# A nanobody against a DUF7344 protein, edit by edit

The starting design is a 122-residue nanobody that sits against the helices of its target, a DUF7344 domain-containing protein from Halobacteria. All structures and outcomes here are computed predictions, untested by experiment.

Target sequence: MTTETSNAESRTGTDSLPANTIFELLLDDQRRDALQYLSGKVGAVALEDLVAQVALRDGEASGTRVDAITAGFRHNHLPKLIDAAVVRYDTDAGTVERRPEAAALDPFLQLARRYEP

Starting design: QVQLVETGGGLVQAGGSLRLSCAASGNSLIIIVAGWYRQAPGKQRELVAAIDIDGGASYADSVQGRFTISRDNAKNAVYLQMNSLTPEDTAVYFCNALIIPVLRRGRPRSYWGQGTQVTVSS

In silico complex, binder last:
Amino acid sequence: MTTETSNAESRTGTDSLPANTIFELLLDDQRRDALQYLSGKVGAVALEDLVAQVALRDGEASGTRVDAITAGFRHNHLPKLIDAAVVRYDTDAGTVERRPEAAALDPFLQLARRYEP
Amino acid sequence: QVQLVETGGGLVQAGGSLRLSCAASGNSLIIIVAGWYRQAPGKQRELVAAIDIDGGASYADSVQGRFTISRDNAKNAVYLQMNSLTPEDTAVYFCNALIIPVLRRGRPRSYWGQGTQVTVSS
């Protein structure tokens, strides 16, 4: 039995996630915007708050637009993020929380943010 | 305007090699991550290789050891060296990259090339 965590070993940069995983996660604008939003939060956030922020970045936050983005997250983006172990989703609470493994994405997200107006 | 232009495709005999190039045209760019996809007729598009800004690379099992992805940041280019080609590698190859347009200070965007045909004859 081992309770020792390899999580205790320092882990930085892209070595904790393969390049193809980083590429696929960052490829989509909405998924990238969600990761940006979560990187500034402590703890879990409601899915509807996440989607609202993505919709504002997309340029419009109408009710039908928000519904479409929500469906995209439920059926596409969340499964990819969960499979990569960078977020967790609580179906009872309806919340998304960034996992520590997502730190591997931070250098790319910070670089992208530096050049935004 | 940012455009990705692929070159280097063509016809080659089994066991041969090709080098694909993907160059981003435009002023002052940063390629954050890039990858090569391929799509054979009647098949779904698959990610073949990916490279991050630090040069970390990843490959599909089917090409591991035969293909090498690389990048030249000074030229804003990404390359795919394909060795030991087999007819199963026949496909249209697409470059895809997440790019920051530094001069315009805009959001990073994902760009696709038009694709380049690779045909491997037996």
């Amino acid at each position: 039995m081992t309770t020792e965590t390899s999580n205790a070993e320092s882990r930085t940069g892209t070595d904790s996630l393969p390049a193809n995983t980083i590429f696929e996660l960052l490829l989509d604008d909405q998924r990238r915007d969600a990761l940006q939003y979560l990187s500034g939060k402590v703890g879990a956030v409601a899915l509807e708050d996440l989607v609202a922020q993505v919709a504002l970045r997309d340029g419009e936050a109408s009710g039908t637009r928000v519904d479409a983005i929500t469906a995209g997250f439920r059926h596409n983006h969340l499964p990819k993020l969960i499979d990569a172990a960078v977020v967790r989703y609580d179906t009872d609470a309806g919340t998304v929380e960034r996992r520590p493994e997502a730190a591997a994405l931070d250098p790319f997200l910070q670089l992208a943010r530096r050049y935004e107006p | 305007q940012v455009q990705l232009v692929e070159t280097g495709g063509g016809l080659v005999q089994a066991g041969g090699s090709l080098r694909l190039s993907c160059a981003a045209s435009g002023n002052s760019l940063i390629i954050i991550v890039a990858g090569w996809y391929r799509q054979a007729p009647g098949k779904q598009r698959e990610l073949v290789a990916a490279i991050d800004i630090d040069g970390g690379a990843s490959y599909a099992d089917s090409v591991q050891g035969r293909f090498t992805i690389s990048r030249d940041n000074a030229k804003n280019a990404v390359y795919l060296q394909m060795n030991s080609l087999t007819p199963e590698d026949t496909a249209v190859y697409f470059c895809n990259a997440l790019i920051i347009p530094v001069l315009r200070r805009g959001r990073p965007r994902s760009y696709w090339g038009q694709g380049t045909q690779v045909t491997v004859s037996s």

Numbering runs sequentially along each chain, without an antibody scheme. The binder's V33, Y37, L47, A50 and N96 gather around target F23. Binder I30 and I32 in the first binding loop (CDR1), I53 in CDR2 and I100 in CDR3 cover a hydrophobic patch formed by target F108, L111, A112 and Y115. Further along CDR3, R107 and R109 form salt bridges with target D33 and D29, respectively.

Each trial edits the binder and is compared with the running best, initially the starting design.

## The hydrophobic patches and their borders

Trial 1. What do I53→M and I100→V do to the binder's affinity for the target?

Result: They raise predicted affinity, and both are kept. The flexible methionine retains isoleucine's contact with target F108 and also reaches L111. The shorter valine stays on target Y115 but leaves L111 and A112. Neither edit can be credited alone.

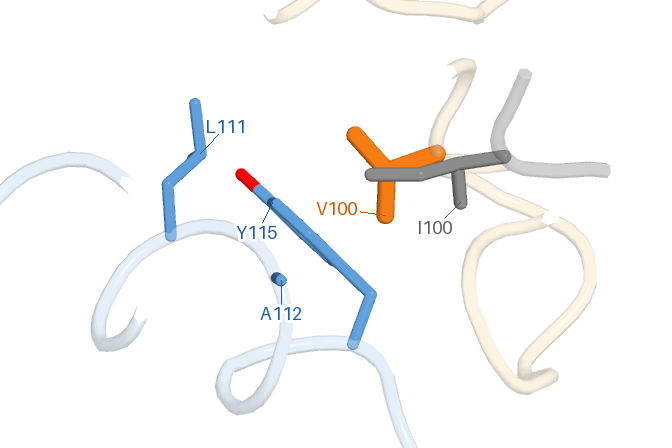
I100→V near target L111, A112 and Y115, with the old side chain gray, the new one orange and target residues blue. Each close-up shows one of several predicted models, with close polar atoms joined by dashes; the discussion ignores those that don't recur across predictions.

Trial 2. Is binding gained or reduced with R107→A?

Result: Predicted binding is reduced, so arginine stays. Despite lying near the positive target R32 and R57, it pairs with target D33, hydrogen-bonds to the R57 backbone and rests against E116. Alanine only grazes target E116 and P117, suggesting that those interactions outweigh the repulsion.

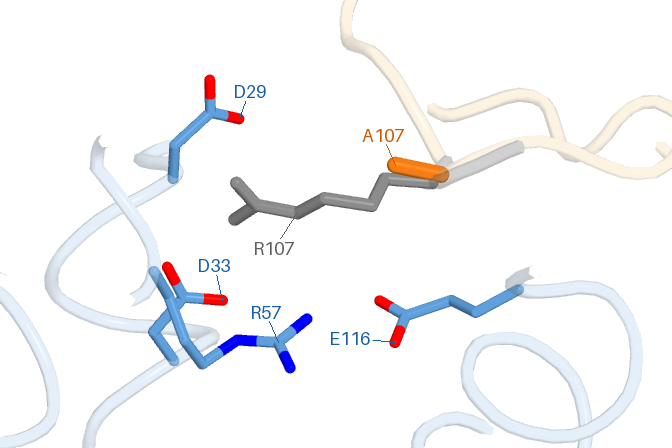
R107→A with target D29, D33, R57 and E116.

Trial 3. Which word fits the I30→L variant's binding: stronger or weaker?

Result: Weaker, as modelled, and the edit is dropped. Both isomers touch target L111 from CDR1, so the contacts do not explain the difference.

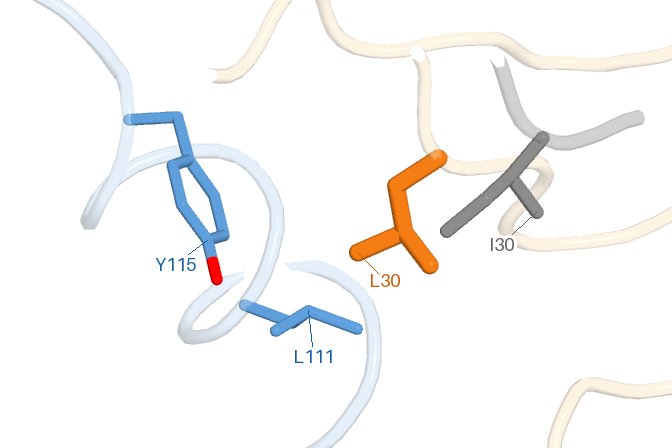
I30→L beside target L111 and Y115.

Trial 4. Do N96→Y and V100→W improve recognition of the target?

Result: No, predicted recognition worsens, and neither is kept. In CDR3, Y96 retains target L27 but loses F23, while W100 meets target Y115 as valine does. The binder shifts: its I30 leaves target L111, and its I32 trades target F108 and A112 for Y115. Either bulky ring could be responsible.

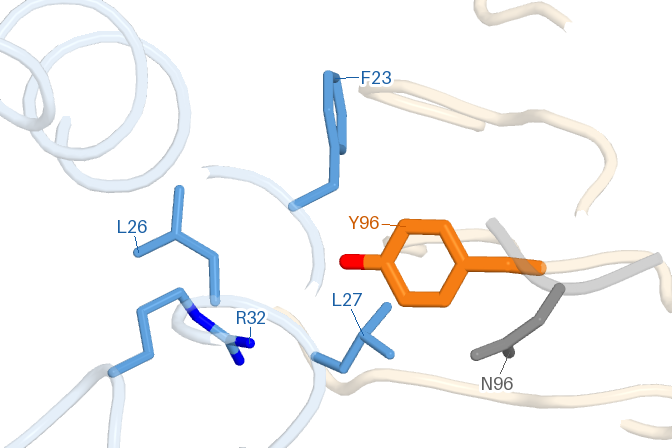
N96→Y among target F23, L26, L27 and R32.

Trial 5. How does the variant with V33→Y and R109→Y fare compared with the running best?

Result: It is predicted to fare about equally and is set aside. In CDR1, Y33 keeps target F23 and F108, adding L26 and a hydrogen bond to the F108 backbone. Binder Y109 forfeits the salt bridge to target D29, and the pose moves. Gains and losses may cancel.

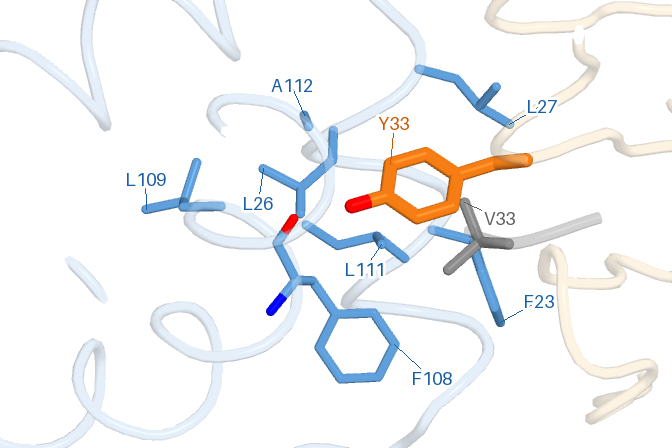
V33→Y with target F23, L26, L27 and F108 among the surrounding residues.

Trial 6. What does V100→Y do to affinity?

Result: Nothing meaningful; predicted affinity holds steady, and valine stays. Either side chain lies against target Y115. The binder resettles, exchanging some contacts elsewhere, but the larger ring itself finds no new partner.

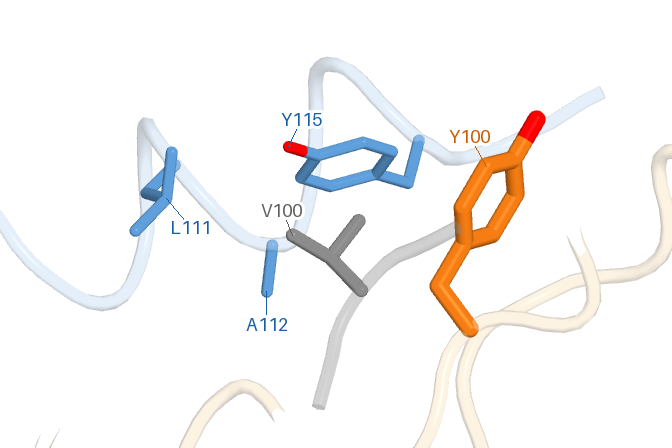
V100→Y near target L111, A112 and Y115.

Trial 7. Is binding gained or reduced with V33→I?

Result: Gained, by a large predicted margin, and I33 joins the running best. It keeps target F23 and exchanges F108 for L26 and L27. The pose adjusts, bringing binder D52 and S58 onto target F23 while binder I30 and I32 lose hydrophobic contacts. A branched side chain reaching both leucines may fit here better than valine or tyrosine.

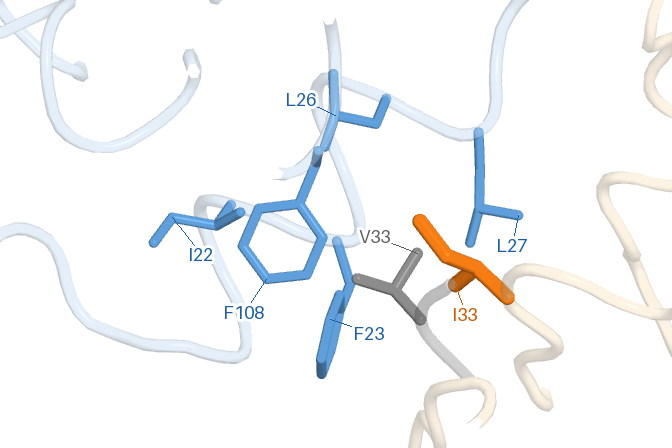
V33→I among target I22, F23, L26, L27 and F108.

## CDR3 and the surface around target R32

Trial 8. Is binding stronger or weaker with R105→N and P108→Y?

Result: Much weaker in the prediction, so both are discarded. Binder position 105 only brushes target P117 either way. Tyrosine at 108 touches target R32 and A112 but loses proline's Y115 contact and backbone hydrogen bond to R32. Binder S110 also loses its bond to that arginine. Replacing proline is the likelier cause, though this trial cannot isolate it.

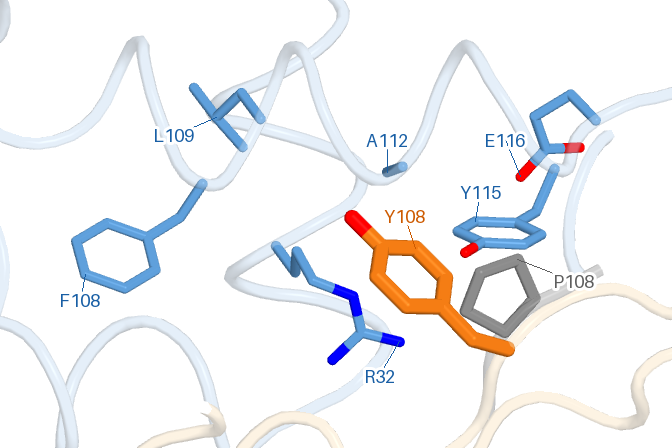
P108→Y with nearby target residues including R32, A112, Y115 and E116.

Trial 9. Do N96→R and S110→G confer improved recognition?

Result: No, computed recognition worsens greatly, and neither is kept. Serine hydrogen-bonds with target D29, R32 and the L27 backbone, whereas glycine holds no lasting contact. Binder R96 adds target F23 to L27, but the pose moves and binder I33 leaves target L26 and L27. Both edits may contribute.

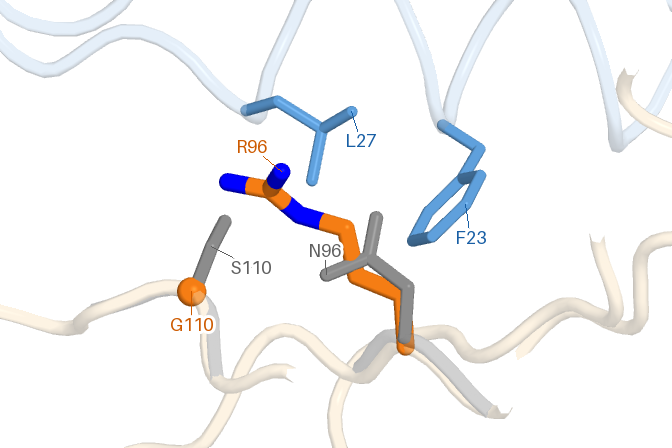
S110→G and N96→R near target F23 and L27, with the old binder laid onto the new pose.

Trial 10. How does the variant with I32→R and L98→F compare with the running best?

Result: It is predicted to fare worse and is dropped. Beforehand, binder I32 skims target L111, A112 and Y115, and binder L98 leans on target R32. Afterward, the nanobody sits differently: the new arginine pairs with target D49, and the phenylalanine meets target A52, A55, L56, A61 and V66. This alternative site apparently does not make up for the original one.

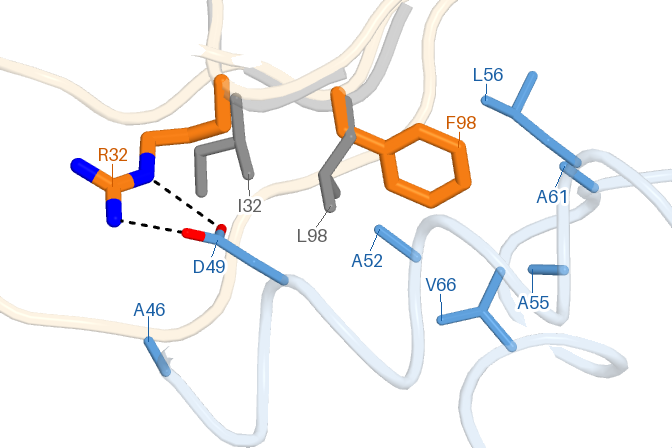
L98→F and I32→R near target D49, A52, A55, L56, A61 and V66, with the old binder laid onto the new pose.

Trial 11. What do D52→V and R107→Y do to affinity?

Result: They sharply lower predicted affinity, and both are rejected. In CDR2, position 52 trades target F23 for A19, I22 and F108. Tyrosine at 107 stays against target R57 and E116 and adds P117, but loses the hydrogen bond to the R57 backbone. The pose also shifts, taking binder I33 off target L27, so the cause cannot be pinned down.

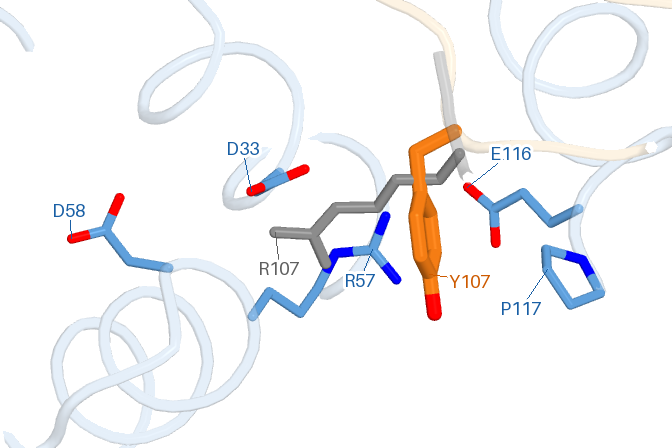
R107→Y with target D33, R57, D58, E116 and P117.

Trial 12. Is binding gained or reduced with S110→N?

Result: Predicted binding is gained, and N110 is carried forward. Like serine, it hydrogen-bonds with target D29 and R32. It gives up the bond to the target L27 backbone, but nestles against L27 and D28 and bonds to the D28 and D29 backbone. The longer amide seems well suited to this loop's exposed polar groups.

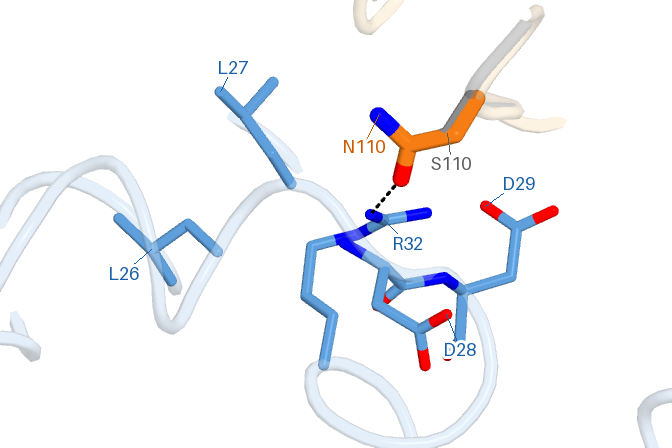
S110→N beside target L26, L27, D28, D29 and R32.

## The CDR2 face and the CDR3 loop

Trial 13. Which describes the A50→L variant's binding: stronger or weaker?

Result: Far weaker, as computed, so alanine stays. Leucine keeps target F23 and adds A19, yet binder I33 loses target L26 and L27, and binder L47 loses target E24. Although other contacts form, the extra bulk in CDR2 probably disturbs the close fit around target F23.

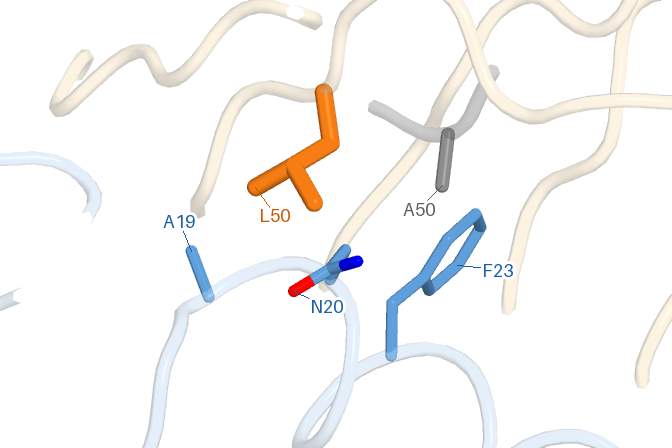
A50→L with target A19, N20 and F23.

Trial 14. Does D54→F improve recognition of the target?

Result: No; predicted recognition is essentially unaffected, and the edit is not kept. This CDR2 aspartate has no stable partner on the target, while phenylalanine reaches target L111. That contact may be too peripheral to matter.

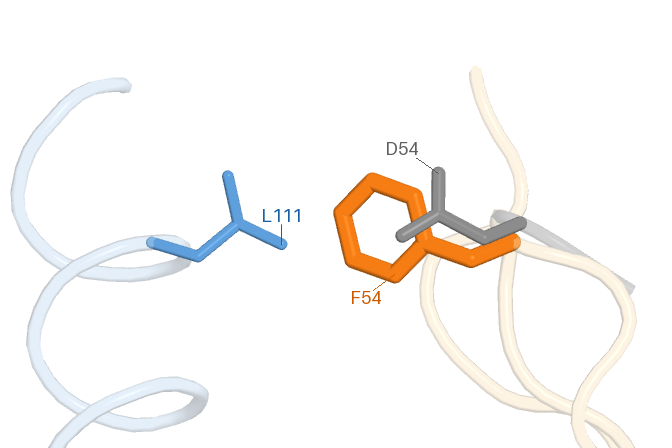
D54→F beside target L111.

Trial 15. How does the P108→R variant fare against the target?

Result: It is predicted to fare far worse than the running best, so proline stays. Arginine gains a salt bridge to target E116, but brings positive charge against target R32 and loses both the backbone hydrogen bond to it and the Y115 contact. Together with trial 8, this suggests that proline's compact, rigid ring helps seat the loop.

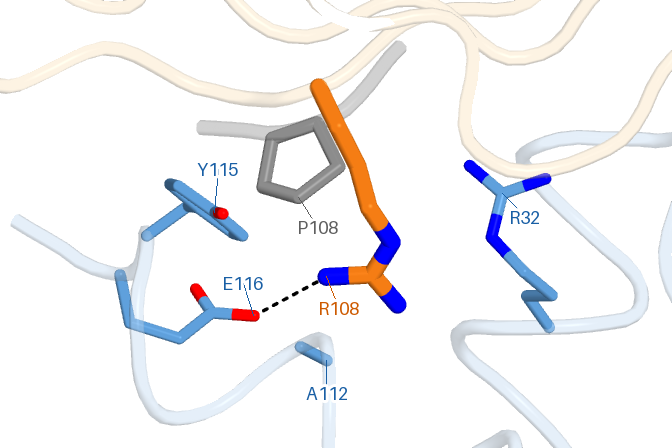
P108→R among target R32, A112, Y115 and E116.

Trial 16. What does A57→T do to the binder's affinity?

Result: Expected affinity hardly moves, and alanine remains. It makes no persistent target contact from CDR2, and threonine only skims target A19 and F23, probably too lightly to count.

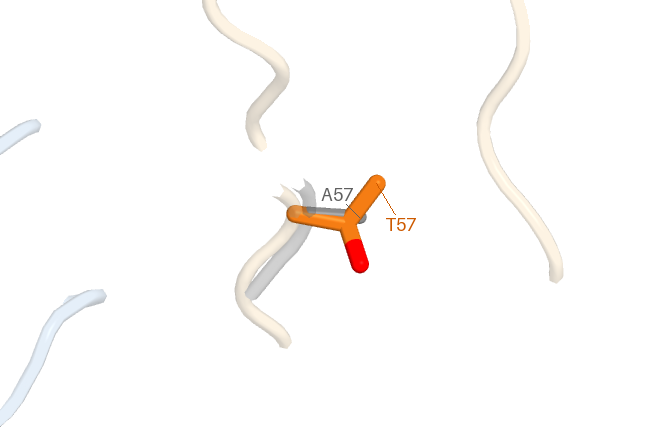
A57→T, with no target residue close enough to be drawn.

Trial 17. Is binding gained or reduced with N96→W and N110→M?

Result: Predicted binding is greatly reduced, and neither is kept. Tryptophan touches target L27, as asparagine does. Methionine keeps target L27 and the bond from its own backbone to target D29, but loses the amide's hydrogen bonds. Binder I33 also leaves target L27. Lost polarity at 110, bulk at 96 or both could explain the drop.

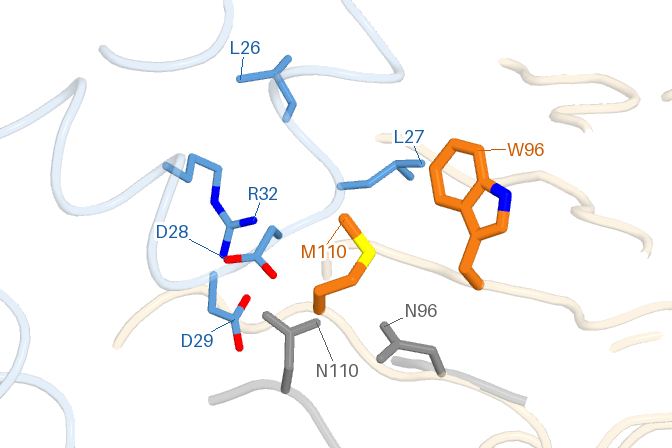
N110→M and N96→W with target L26, L27, D28, D29 and R32.

Trial 18. Is binding stronger or weaker with Y59→F and R105→V?

Result: Stronger in the prediction, and both enter the running best. Either ring at CDR2 position 59 just grazes target N20, and valine at 105 gives up a faint touch on target P117. Nearby, binder R107 swaps its hydrogen bond to the target R57 backbone for a salt bridge with E116. The benefit may be indirect, since the edited residues' own contacts do not explain it.

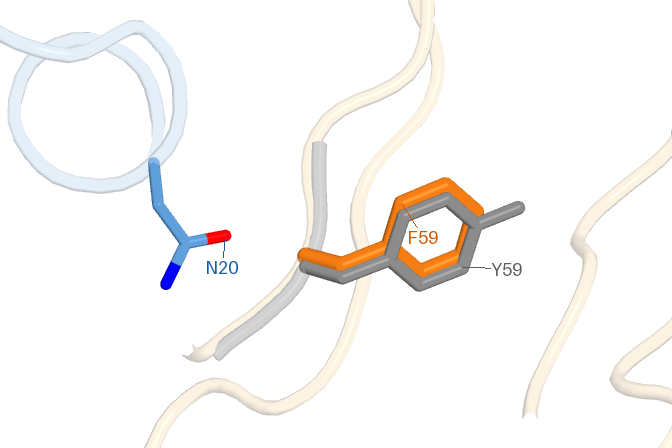
Y59→F near target N20.

Trial 19. Does G106→S confer improved recognition?

Result: No; modelled recognition is about the same, and glycine stays. Both lightly touch target P117, and serine also brushes Y115. Binder R104 gains contacts with target Y115 and the R114 backbone, perhaps offsetting the loss of binder P108's hydrogen bond to target R32.

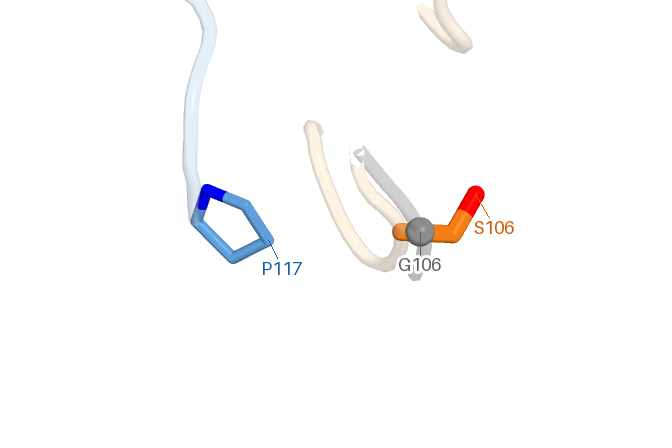
G106→S near target P117.

## The whole interface

The overall best is the design from trial 18, carrying V33→I, I53→M, Y59→F, I100→V, R105→V and S110→N. It is predicted to bind far better than the start, and its interface is modelled with confidence.

Final design: QVQLVETGGGLVQAGGSLRLSCAASGNSLIIIIAGWYRQAPGKQRELVAAIDMDGGASFADSVQGRFTISRDNAKNAVYLQMNSLTPEDTAVYFCNALIVPVLRVGRPRNYWGQGTQVTVSS

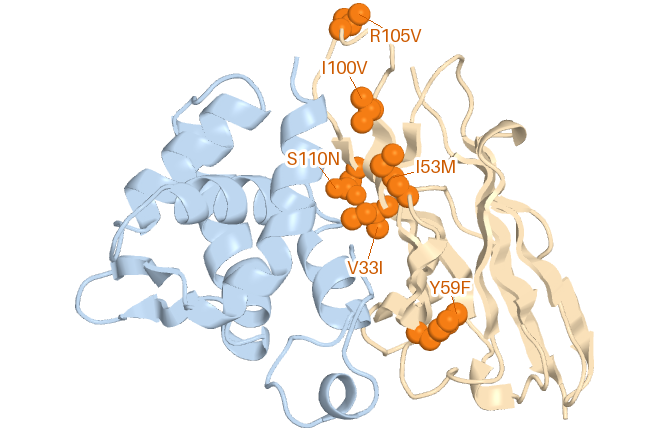
The final complex, with the target pale blue, the binder pale orange and side chains that differ from the start as orange spheres.

The predictions favor a closely fitted hydrophobic center over target F23, L26 and L27, with isoleucine at binder position 33 and a small alanine at 50. Beside it, they favor asparagine at binder 110, hydrogen-bonding to the target's D28–D29 backbone and R32. CDR3 does best with proline at 108 and with arginine at 107, which pairs with target D33 and E116.

Around target L111 and Y115, the favored binder has aliphatic residues: isoleucine rather than leucine at 30, plus M53 and V100. Those last two are supported only as a pair, as are binder F59 and V105.

The predictions argue against leucine at binder 50, alanine at 107 and large replacements for P108. Large side chains at 96 and loss of the polar group at 110 also accompany poorer designs, though always alongside another edit. Extra contacts at the rim bring little, so the priority is to preserve the central fit and the hydrogen bonds next to it.